Researcher: What is the starting design, and how does it sit on its target?

The target is CcmA, the ATP-binding protein of a heme ABC exporter from Rickettsiales: MLTCSNISAVRNKKLLFSGLGFTIFNGSCLFIRGKNGIGKTSLLKIIANLIPKNSGDIFYNSINIKLALREFYQLIFYIGKTDVLDESCTVLKNLEFWGKLYDQEMNIPASIRTFDLEPYIHTKVYKLSQGFKQKVLLSRLLLCSAKIWLLDEPFNSLDYQAKDILVNLIKARCMQRGIVIIVDHDQNIKIENMSEINLQDFCNDQ

The binder is an antibody Fv, numbered sequentially along each chain: VH: DVQLQESGPGLVKPSQSLSLTCTVTGYSLSFIIYLNWIRQFPGNKLEWMGYIRSNGRILYNPSLKSRISITRDTSKNQFFLQLNSVTTEDTATYYCAIEILASQYWGQGTLVTVSA VL: DIVLTQSPTIMSVSPGEKVTLTCSASSSIDSLFLYWYQQKPGSSPKVWIYSAKFLASGVPARFSGSGSGTSYSLTISSMEAEDAASYFCLQTDPFSRTFGGGTKLELK

In silico complex, binder last:
């Protein structure tokens, strides 16, 4: 289980939120809600240990993550808004790179099939629509072995069918006793055993 | 548990149409990406016949393209094969198969004999 | 379309012998899209090897796969009775799916 205790965050010398606490159990999905600019992305990056928190502690299975960072980094997979695709390479070349990096090459065909990438696997990424690039970025969820998924607005730019595919992957990760944490601001996605927090509840200007 | 069951007539006359149903239990068809039909001839050879995707896109084996139709009904959790203008060379065991993530699930198969 | 040829059609092997099954493609394919299936009598096919070389869950370590381009093989380092089955290669090229003709592996 993952526990956040008394977390606060500052950006540009402004307190975004404070006193944030929650626990998420294995097999569960958590949605972080709130308006844009309130600190949702900052919270997700704090959990991923990509930026410093202002205060508080994060525990995985009762162990403070700062005492076992190497082990924690092997447990998480972070998908942010930043495009990490090599635009000069084909879709397939990008997937081959990620498959090798995560030692999951055997899942490359399944990732292609799952996100309907077949028509463009030999197409260079710079030629793709933003929606298709988002599908390629998300197909990496099949190329990782991480137990904890940290997803920053992963439903944006997806068509209806791709949103359904992503929901199915989240459910599958949870059935395998994983943890999925999603930043989302305007989607009505329903997932069994999901919980929500509204980040505005931890802000001074409610 | 996910299970697939093929059903339909075991005997079809030449020049008629072969129609089969695959019933899926334990998982919603709405979340299954690929819904396949495969057949196995006497003599053990396998032939992939085609698939339908969750988004309705279809791909058929080119050798069957003029005679085959694959459809689905998500409300009944079923998908279907129709093969027109059959001959005795269409006698085979017909399988339905699906993929969920990296796992594949096959039905038990149903023998269809084409004879006068 | 890509044609996969498996030879021989039937192979008889004594317990403990090394077995090599071959799959030849009519044109080059990416090994990522080459699969092997095992089928026992009365059962449907099961995925045995993914992407030319990765064993499916539960497959004994005596099995291995290799190959690239037009030439692929499945090897059993030491034949056991439970390995007697039919073996099929499959290419899953994004725009087609083609099975090989199969090799029936029998125990002498």
């Amino acid at each position: 289980m993952l526990t956040c205790s008394n977390i606060s965050a500052v950006r540009n010398k402004k307190l975004l939120f404070s006193g944030l606490g929650f626990t998420i159990f294995n097999g569960s999905c958590l949605f972080i809600r709130g308006k844009n600019g309130i600190g949702k992305t900052s919270l997700l990056k704090i959990i991923a240990n990509l930026i410093p928190k202002n205060s508080g502690d994060i525990f995985y299975n009762s162990i403070n993550i700062k005492l076992a960072l190497r082990e924690f980094y092997q447990l998480i997979f972070y998908i942010g808004k930043t495009d990490v695709l090599d635009e000069s390479c084909t879709v397939l070349k990008n997937l081959e790179f990620w498959g090798k990096l995560y030692d999951q090459e055997m899942n490359i065909p399944a990732s292609i099939r799952t996100f309907d990438l077949e028509p463009y696997i030999h197409t260079k990424v710079y030629k793709l629509s933003q929606g298709f690039k988002q599908k390629v970025l998300l197909s990496r969820l099949l190329l990782c072995s991480a137990k904890i998924w940290l997803l920053d607005e992963p439903f944006n730019s997806l068509d209806y069918q791709a949103k359904d595919i992503l929901v199915n992957l989240i459910k599958a990760r949870c059935m395998q006793r994983g943890i999925v944490i999603i930043v989302d601001h305007d989607q009505n996605i329903k997932i069994e055993n999901m919980s929500e927090i509204n980040l505005q509840d931890f802000c001074n200007d409610q | 548990d996910v299970q697939l069951q093929e059903s339909g007539p075991g005997l079809v006359k030449p020049s008629q149409s072969l129609s089969l149903t695959c019933t899926v239990t334990g998982y919603s068809l709405s979340f299954i990406i690929y819904l396949n039909w495969i057949r196995q001839f006497p003599g053990n050879k396998l032939e992939w016949m085609g698939y339908i995707r969750s988004n309705g896109r279809i791909l058929y084996n080119p050798s069957l393209k003029s005679r085959i139709s694959i459809t689905r009904d998500t409300s009944k959790n079923q998908f279907f094969l129709q093969l027109n203008s059959v001959t005795t060379e269409d006698t085979a065991t017909y399988y339905c198969a699906i993929e969920i993530l990296a796992s594949q699930y096959w039905g038990q198969g149903t023998l269809v004999t084409v004879s006068a | 379309d890509i044609v996969l040829t498996q030879s021989p059609t039937i192979m008889s092997v004594s317990p403990g012998e090394k077995v090599t099954l071959t799959c030849s493609a009519s044109s080059s394919i990416d090994s990522l899209f080459l699969y092997w299936y095992q089928q026992k009598p009365g059962s449907s096919p099961k995925v045995w090897i993914y992407s030319a070389k990765f064993l499916a869950s539960g497959v004994p370590a005596r099995f291995s796969g290799s190959g690239s381009g037009t030439s692929y093989s499945l090897t059993i380092s030491s034949m056991e009775a439970e390995d007697a089955a039919s073996y099929f290669c499959l290419q899953t090229d994004p725009f087609s799916r083609t099975f090989g003709g199969g090799t029936k592996l029998e125990l002498k």

Modeller: It rests on a largely helical surface. VH Tyr34, VH Glu99 and VL Tyr35 gather around target Arg113, while VH Arg53 pairs with target Asp116. VL covers target Met106, Ile108 and Pro109. All structures and outcomes here are computed, so the binding verdicts reflect predicted interfaces, not measurements.

Researcher: What about VH isoleucine 33 to methionine in CDR-H1, with VL proline 94 to tyrosine in CDR-L3?

Modeller: The pair ranks level with the start, which remains the incumbent, our best so far. Methionine touches target Thr114 as isoleucine does. Tyrosine keeps target Glu118 and adds Pro119, but VH Leu101 leaves target Ala172.

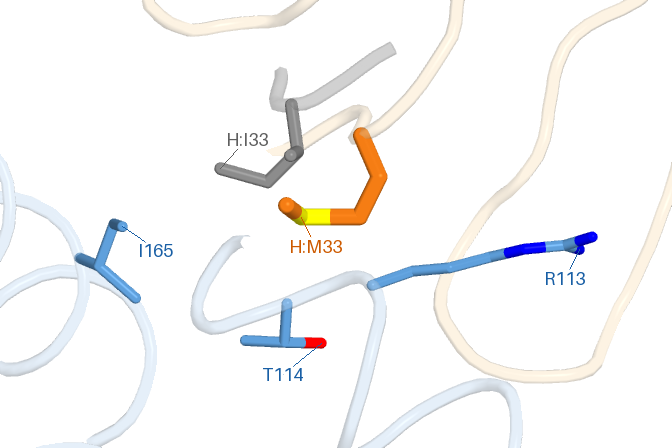
VH isoleucine 33 to methionine near target Arg113 and Thr114, with the old side chain gray, the new orange and the target blue. The close-ups each come from a single predicted structure, whose polar contacts are dashed; the text follows the consensus of the predictions, so the two can differ.

Researcher: And VH asparagine 55 to aspartate, in CDR-H2?

Modeller: Predicted affinity hardly moves, so the swap is dropped. The hydrogen bond to target Asp116 disappears, plausibly because two carboxylates repel, but it seems dispensable.

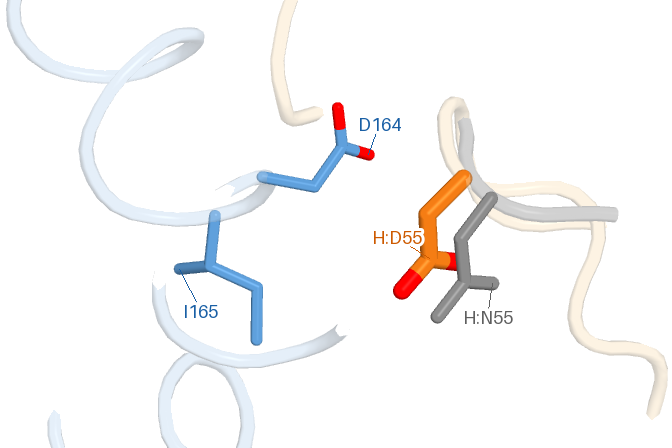
VH asparagine 55 to aspartate near target Asp164 and Ile165, the old binder overlaid on the new pose.

Researcher: VL phenylalanine 33 to arginine, in CDR-L1?

Modeller: That ranks worse. The ring lies against target Pro109 and Ile112, a nonpolar patch that probably suits a charge poorly. With arginine, the model finds no reliable placement for the binder.

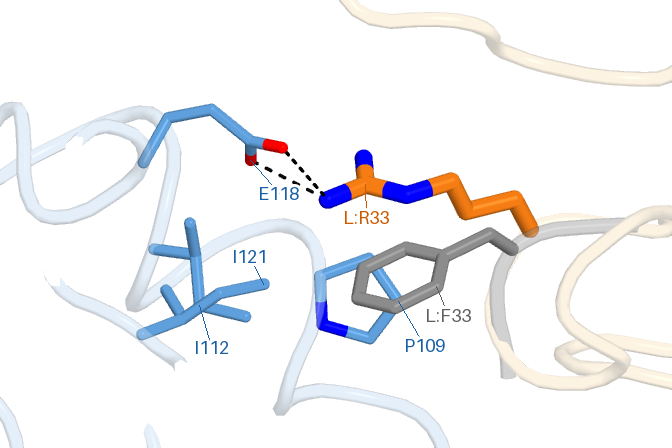
VL phenylalanine 33 to arginine near target Pro109 and Ile112.

Researcher: And VL phenylalanine 33 to leucine?

Modeller: It is far less likely to bind, by the model, and the pose is again uncertain. Leucine is nonpolar too, so I infer that the ring's size or flat shape matters. Phenylalanine stays.

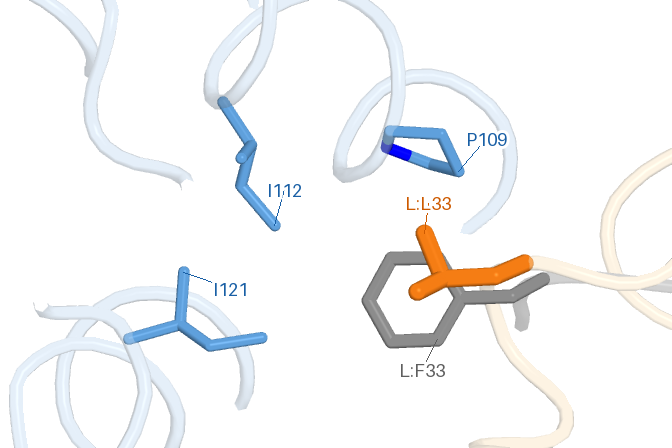
VL phenylalanine 33 to leucine near target Pro109 and Ile112.

Researcher: What does VH tyrosine 34 to tryptophan do in CDR-H1?

Modeller: Predicted affinity increases, making this the incumbent. Tyrosine's hydrogen bonds to target Glu118 and the Arg113 backbone go, and the broader ring covers both Arg113 and Thr114. The pose also shifts, bringing VH Ile32 against target Thr114, Asn168 and Leu169. The extra packing may outweigh the lost bonds.

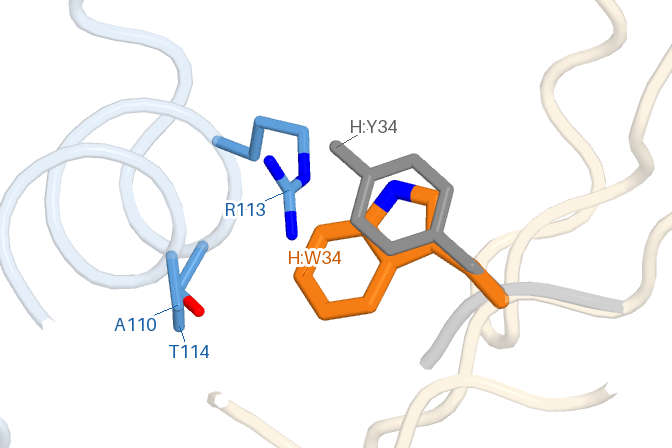
VH tyrosine 34 to tryptophan near target Arg113 and Thr114, the old binder superposed on the new pose.

Researcher: The next step pairs VL leucine 32 to phenylalanine with VL phenylalanine 54 to leucine, in CDR-L1 and CDR-L2.

Modeller: It comes out behind in the prediction and is discarded. The new ring keeps target Glu96 and Ile108 and adds Leu92, but the new leucine holds only Glu105, losing Met106. VL Phe33 also comes away from target Pro109 and Ile112. Either swap could be responsible.

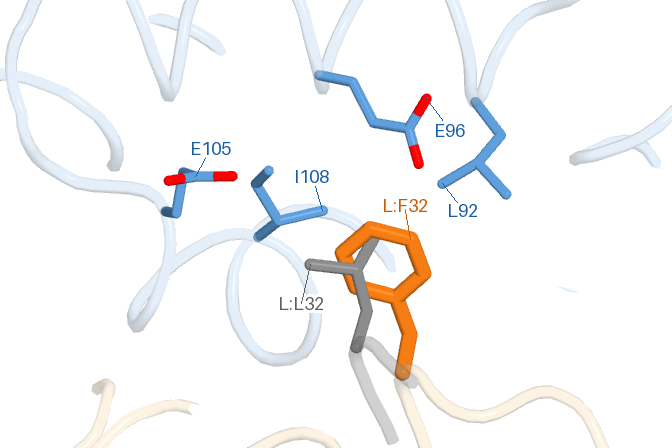
VL leucine 32 to phenylalanine near target Leu92, Glu96 and Ile108.

Researcher: VH leucine 101 to lysine, in CDR-H3?

Modeller: The ranking is much the same, so leucine stays. Lysine's long stem preserves the contact with target Leu142 and adds Asn107, though it forms no salt bridge.

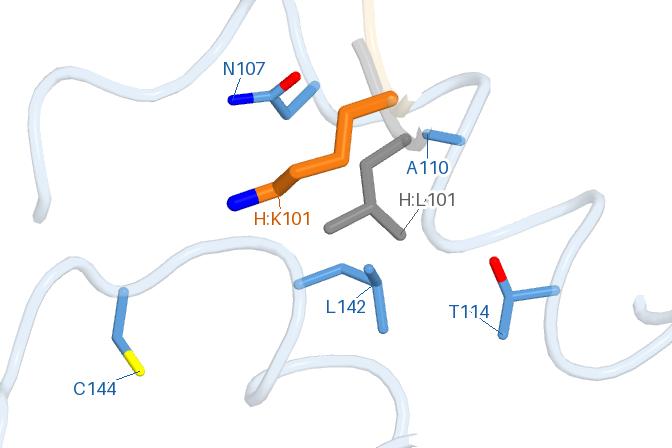
VH leucine 101 to lysine near target Asn107 and Leu142.

Researcher: How about VH arginine 57 to asparagine, in CDR-H2?

Modeller: It ties with the incumbent in the prediction and is set aside. The incumbent's salt bridge to target Asp116 gives way to a glancing contact with Gln161, at little apparent cost.

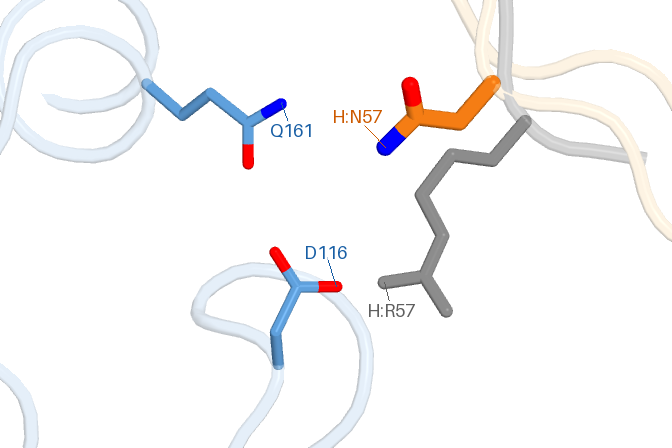
VH arginine 57 to asparagine near target Asp116 and Gln161.

Researcher: VL tyrosine 50 to arginine, in the framework?

Modeller: This ranks better and becomes the incumbent. Both side chains rest on target Met106, so the local contacts don't explain the gain. Farther off, VL Phe95 now meets target Glu118 and Pro119, which may contribute.

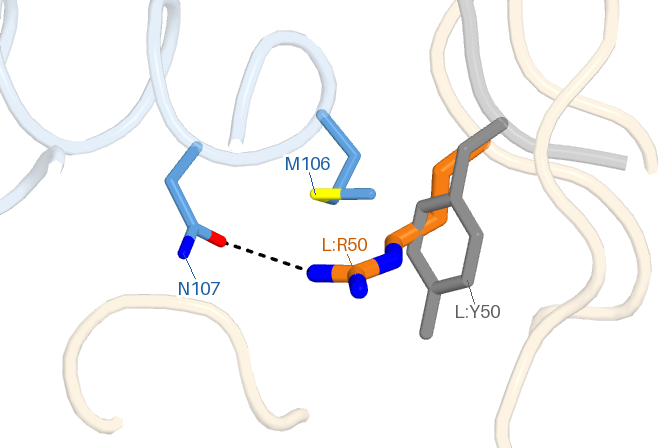
VL tyrosine 50 to arginine near target Met106 and Asn107.

Researcher: What about VH serine 30 to alanine with VH asparagine 55 to serine?

Modeller: Predicted affinity holds steady, and neither is kept. Position 30, in CDR-H1, makes no lasting contact either way. Serine 55 hydrogen-bonds to target Asp116, which asparagine now only grazes, and touches Gln161. Meanwhile VH Ile32 loses target Thr114 and Asn168, perhaps offsetting that.

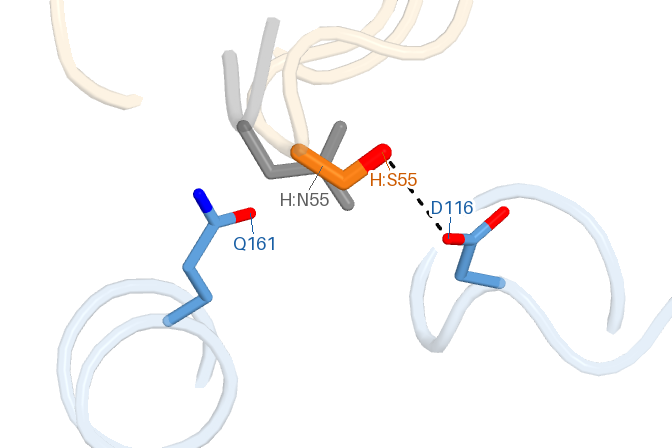
VH asparagine 55 to serine near target Asp116 and Gln161, the old binder overlaid on the new pose.

Researcher: And VH arginine 57 to asparagine on this incumbent?

Modeller: Again it ranks about level, so arginine remains. The shorter, neutral side chain trades the salt bridge for faint contact with target Asp116 and Gln161.

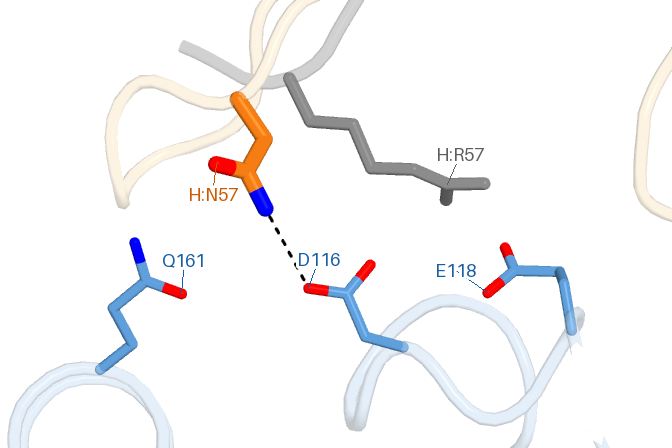
VH arginine 57 to asparagine near target Asp116, Glu118 and Gln161.

Researcher: VH serine 28 to proline plus VH phenylalanine 31 to arginine, both in CDR-H1?

Modeller: Together they come out ahead in the prediction, and both carry forward. Where phenylalanine leans on target Met175, arginine forms salt bridges with Asp164 and Glu192, hydrogen-bonds to Asn168 and lies along Lys171. Proline, replacing a serine without steady contacts, just brushes target Lys171 and Met175, though it may stiffen the loop. VH Tyr27 gains target Ala172 and Met175 as VH Ile32 lets go. The charge pairing is an appealing explanation, but this step cannot separate the swaps.

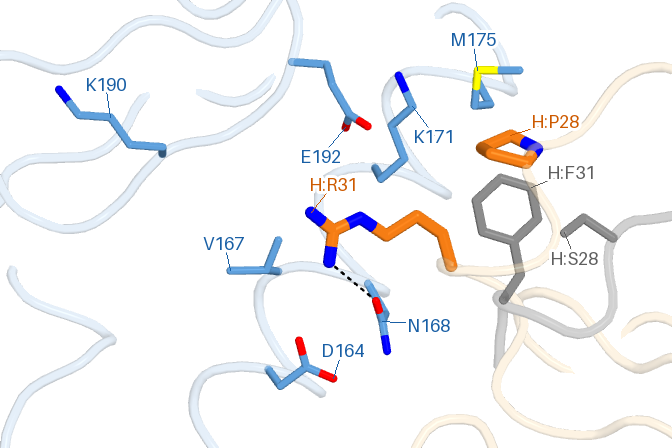
VH serine 28 to proline and phenylalanine 31 to arginine near target Asp164, Asn168, Lys171 and Glu192.

Researcher: Then VH arginine 31 to phenylalanine, with VH glutamine 104 to tyrosine in CDR-H3?

Modeller: Predicted affinity decreases, and the incumbent stands. Phenylalanine settles on target Lys171, Ala172 and Met175, giving up both salt bridges, and VH Tyr27 loses Ala172. Tyrosine 104 adds a hydrogen bond to target Arg113 that glutamine lacks. This fits a useful role for VH Arg31, though the second swap clouds the comparison.

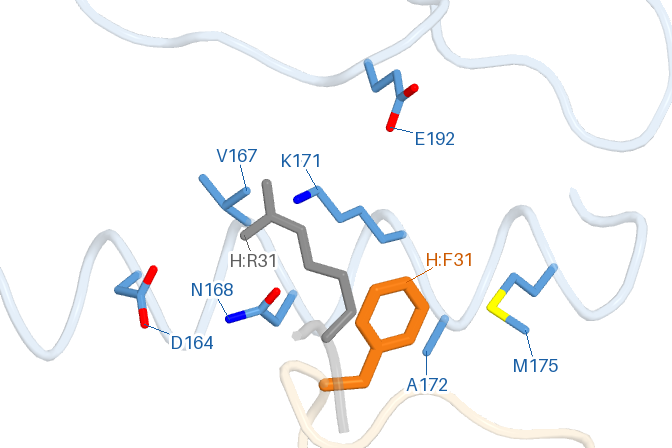
VH arginine 31 to phenylalanine near target Asp164, Lys171, Met175 and Glu192.

Researcher: VH arginine 57 to asparagine alongside VL phenylalanine 54 to tyrosine?

Modeller: The prediction shows no real difference, so both are dropped. The salt bridge to target Asp116 goes again, while tyrosine keeps the ring on target Glu105 and Met106 and adds a hydrogen bond to Glu105.

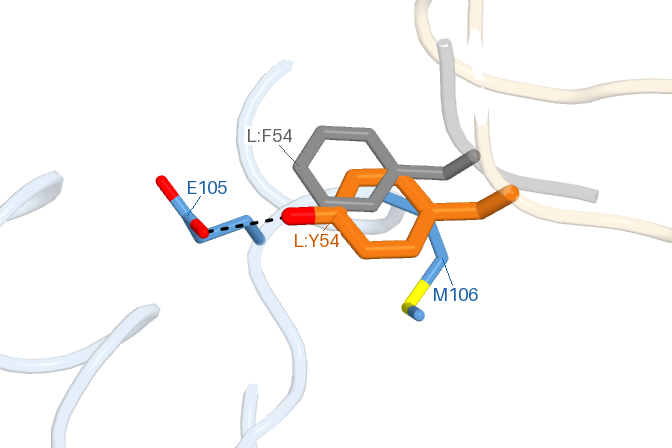
VL phenylalanine 54 to tyrosine near target Glu105 and Met106.

Researcher: And VL phenylalanine 54 to tyrosine alone?

Modeller: It too ranks about even, leaving phenylalanine in place. The same hydrogen bond forms, but perhaps only replaces bonds that the hydroxyl and glutamate would make with water.

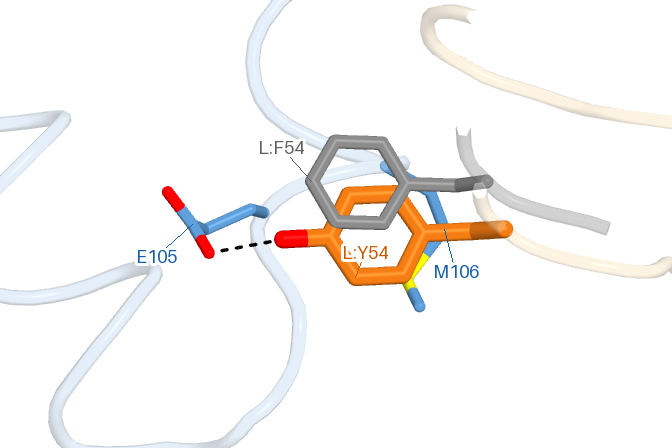
VL phenylalanine 54 to tyrosine as a single swap, beside target Glu105 and Met106.

Researcher: VH tyrosine 27 to valine, in CDR-H1?

Modeller: By the model, that is less likely to bind, and tyrosine stays. Valine retains target Met175 but loses both the packing on Ala172 and the hydrogen bond to its backbone. VH Arg31 also loses its bonds to target Asp164 and Asn168, suggesting that tyrosine helps position the loop.

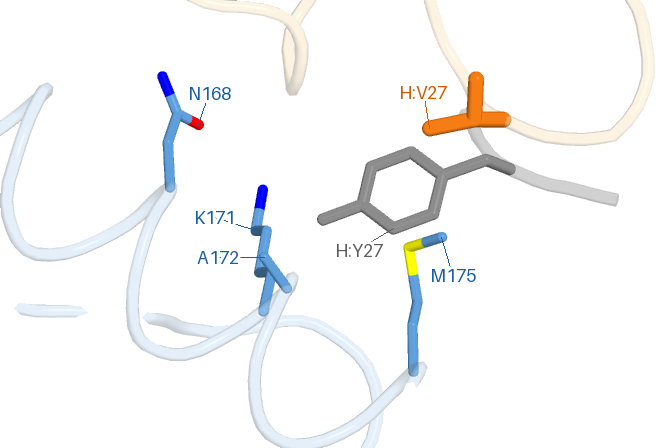
VH tyrosine 27 to valine near target Ala172 and Met175.

Researcher: Which design is best overall?

Modeller: The incumbent with VH Pro28, Arg31 and Trp34 and VL Arg50. It ranks far better than the start, with a confidently predicted interface in which VL Arg50 also hydrogen-bonds to target Asn107.

Its sequence is: VH: DVQLQESGPGLVKPSQSLSLTCTVTGYPLSRIIWLNWIRQFPGNKLEWMGYIRSNGRILYNPSLKSRISITRDTSKNQFFLQLNSVTTEDTATYYCAIEILASQYWGQGTLVTVSA VL: DIVLTQSPTIMSVSPGEKVTLTCSASSSIDSLFLYWYQQKPGSSPKVWIRSAKFLASGVPARFSGSGSGTSYSLTISSMEAEDAASYFCLQTDPFSRTFGGGTKLELK

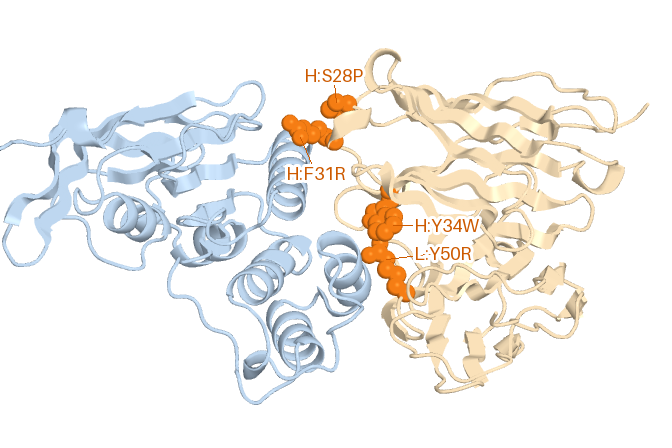
The final complex, with the target pale blue, the binder pale orange and side chains that differ from the start as orange spheres.

Researcher: So what does this target want from a binder?

Modeller: The predictions favor aromatic side chains at three places: tryptophan at VH 34 against target Arg113, phenylalanine at VL 33 over target Pro109, and tyrosine at VH 27 on target Ala172 and Met175. They favor arginine at VL 50 beside target Met106 and, together with VH Pro28, arginine at VH 31 reaching target Asp164 and Glu192. VH Glu99 and Arg53 supply salt bridges to target Arg113 and Asp116, though neither is varied here.

VH 55, 57 and 101 tolerate the swaps tried, and VL 54 accepts either ring. Extra hydrogen bonds alone bring little predicted benefit. Avoid leucine or arginine at VL 33, valine at VH 27, and the combination of phenylalanine at VL 32 with leucine at VL 54.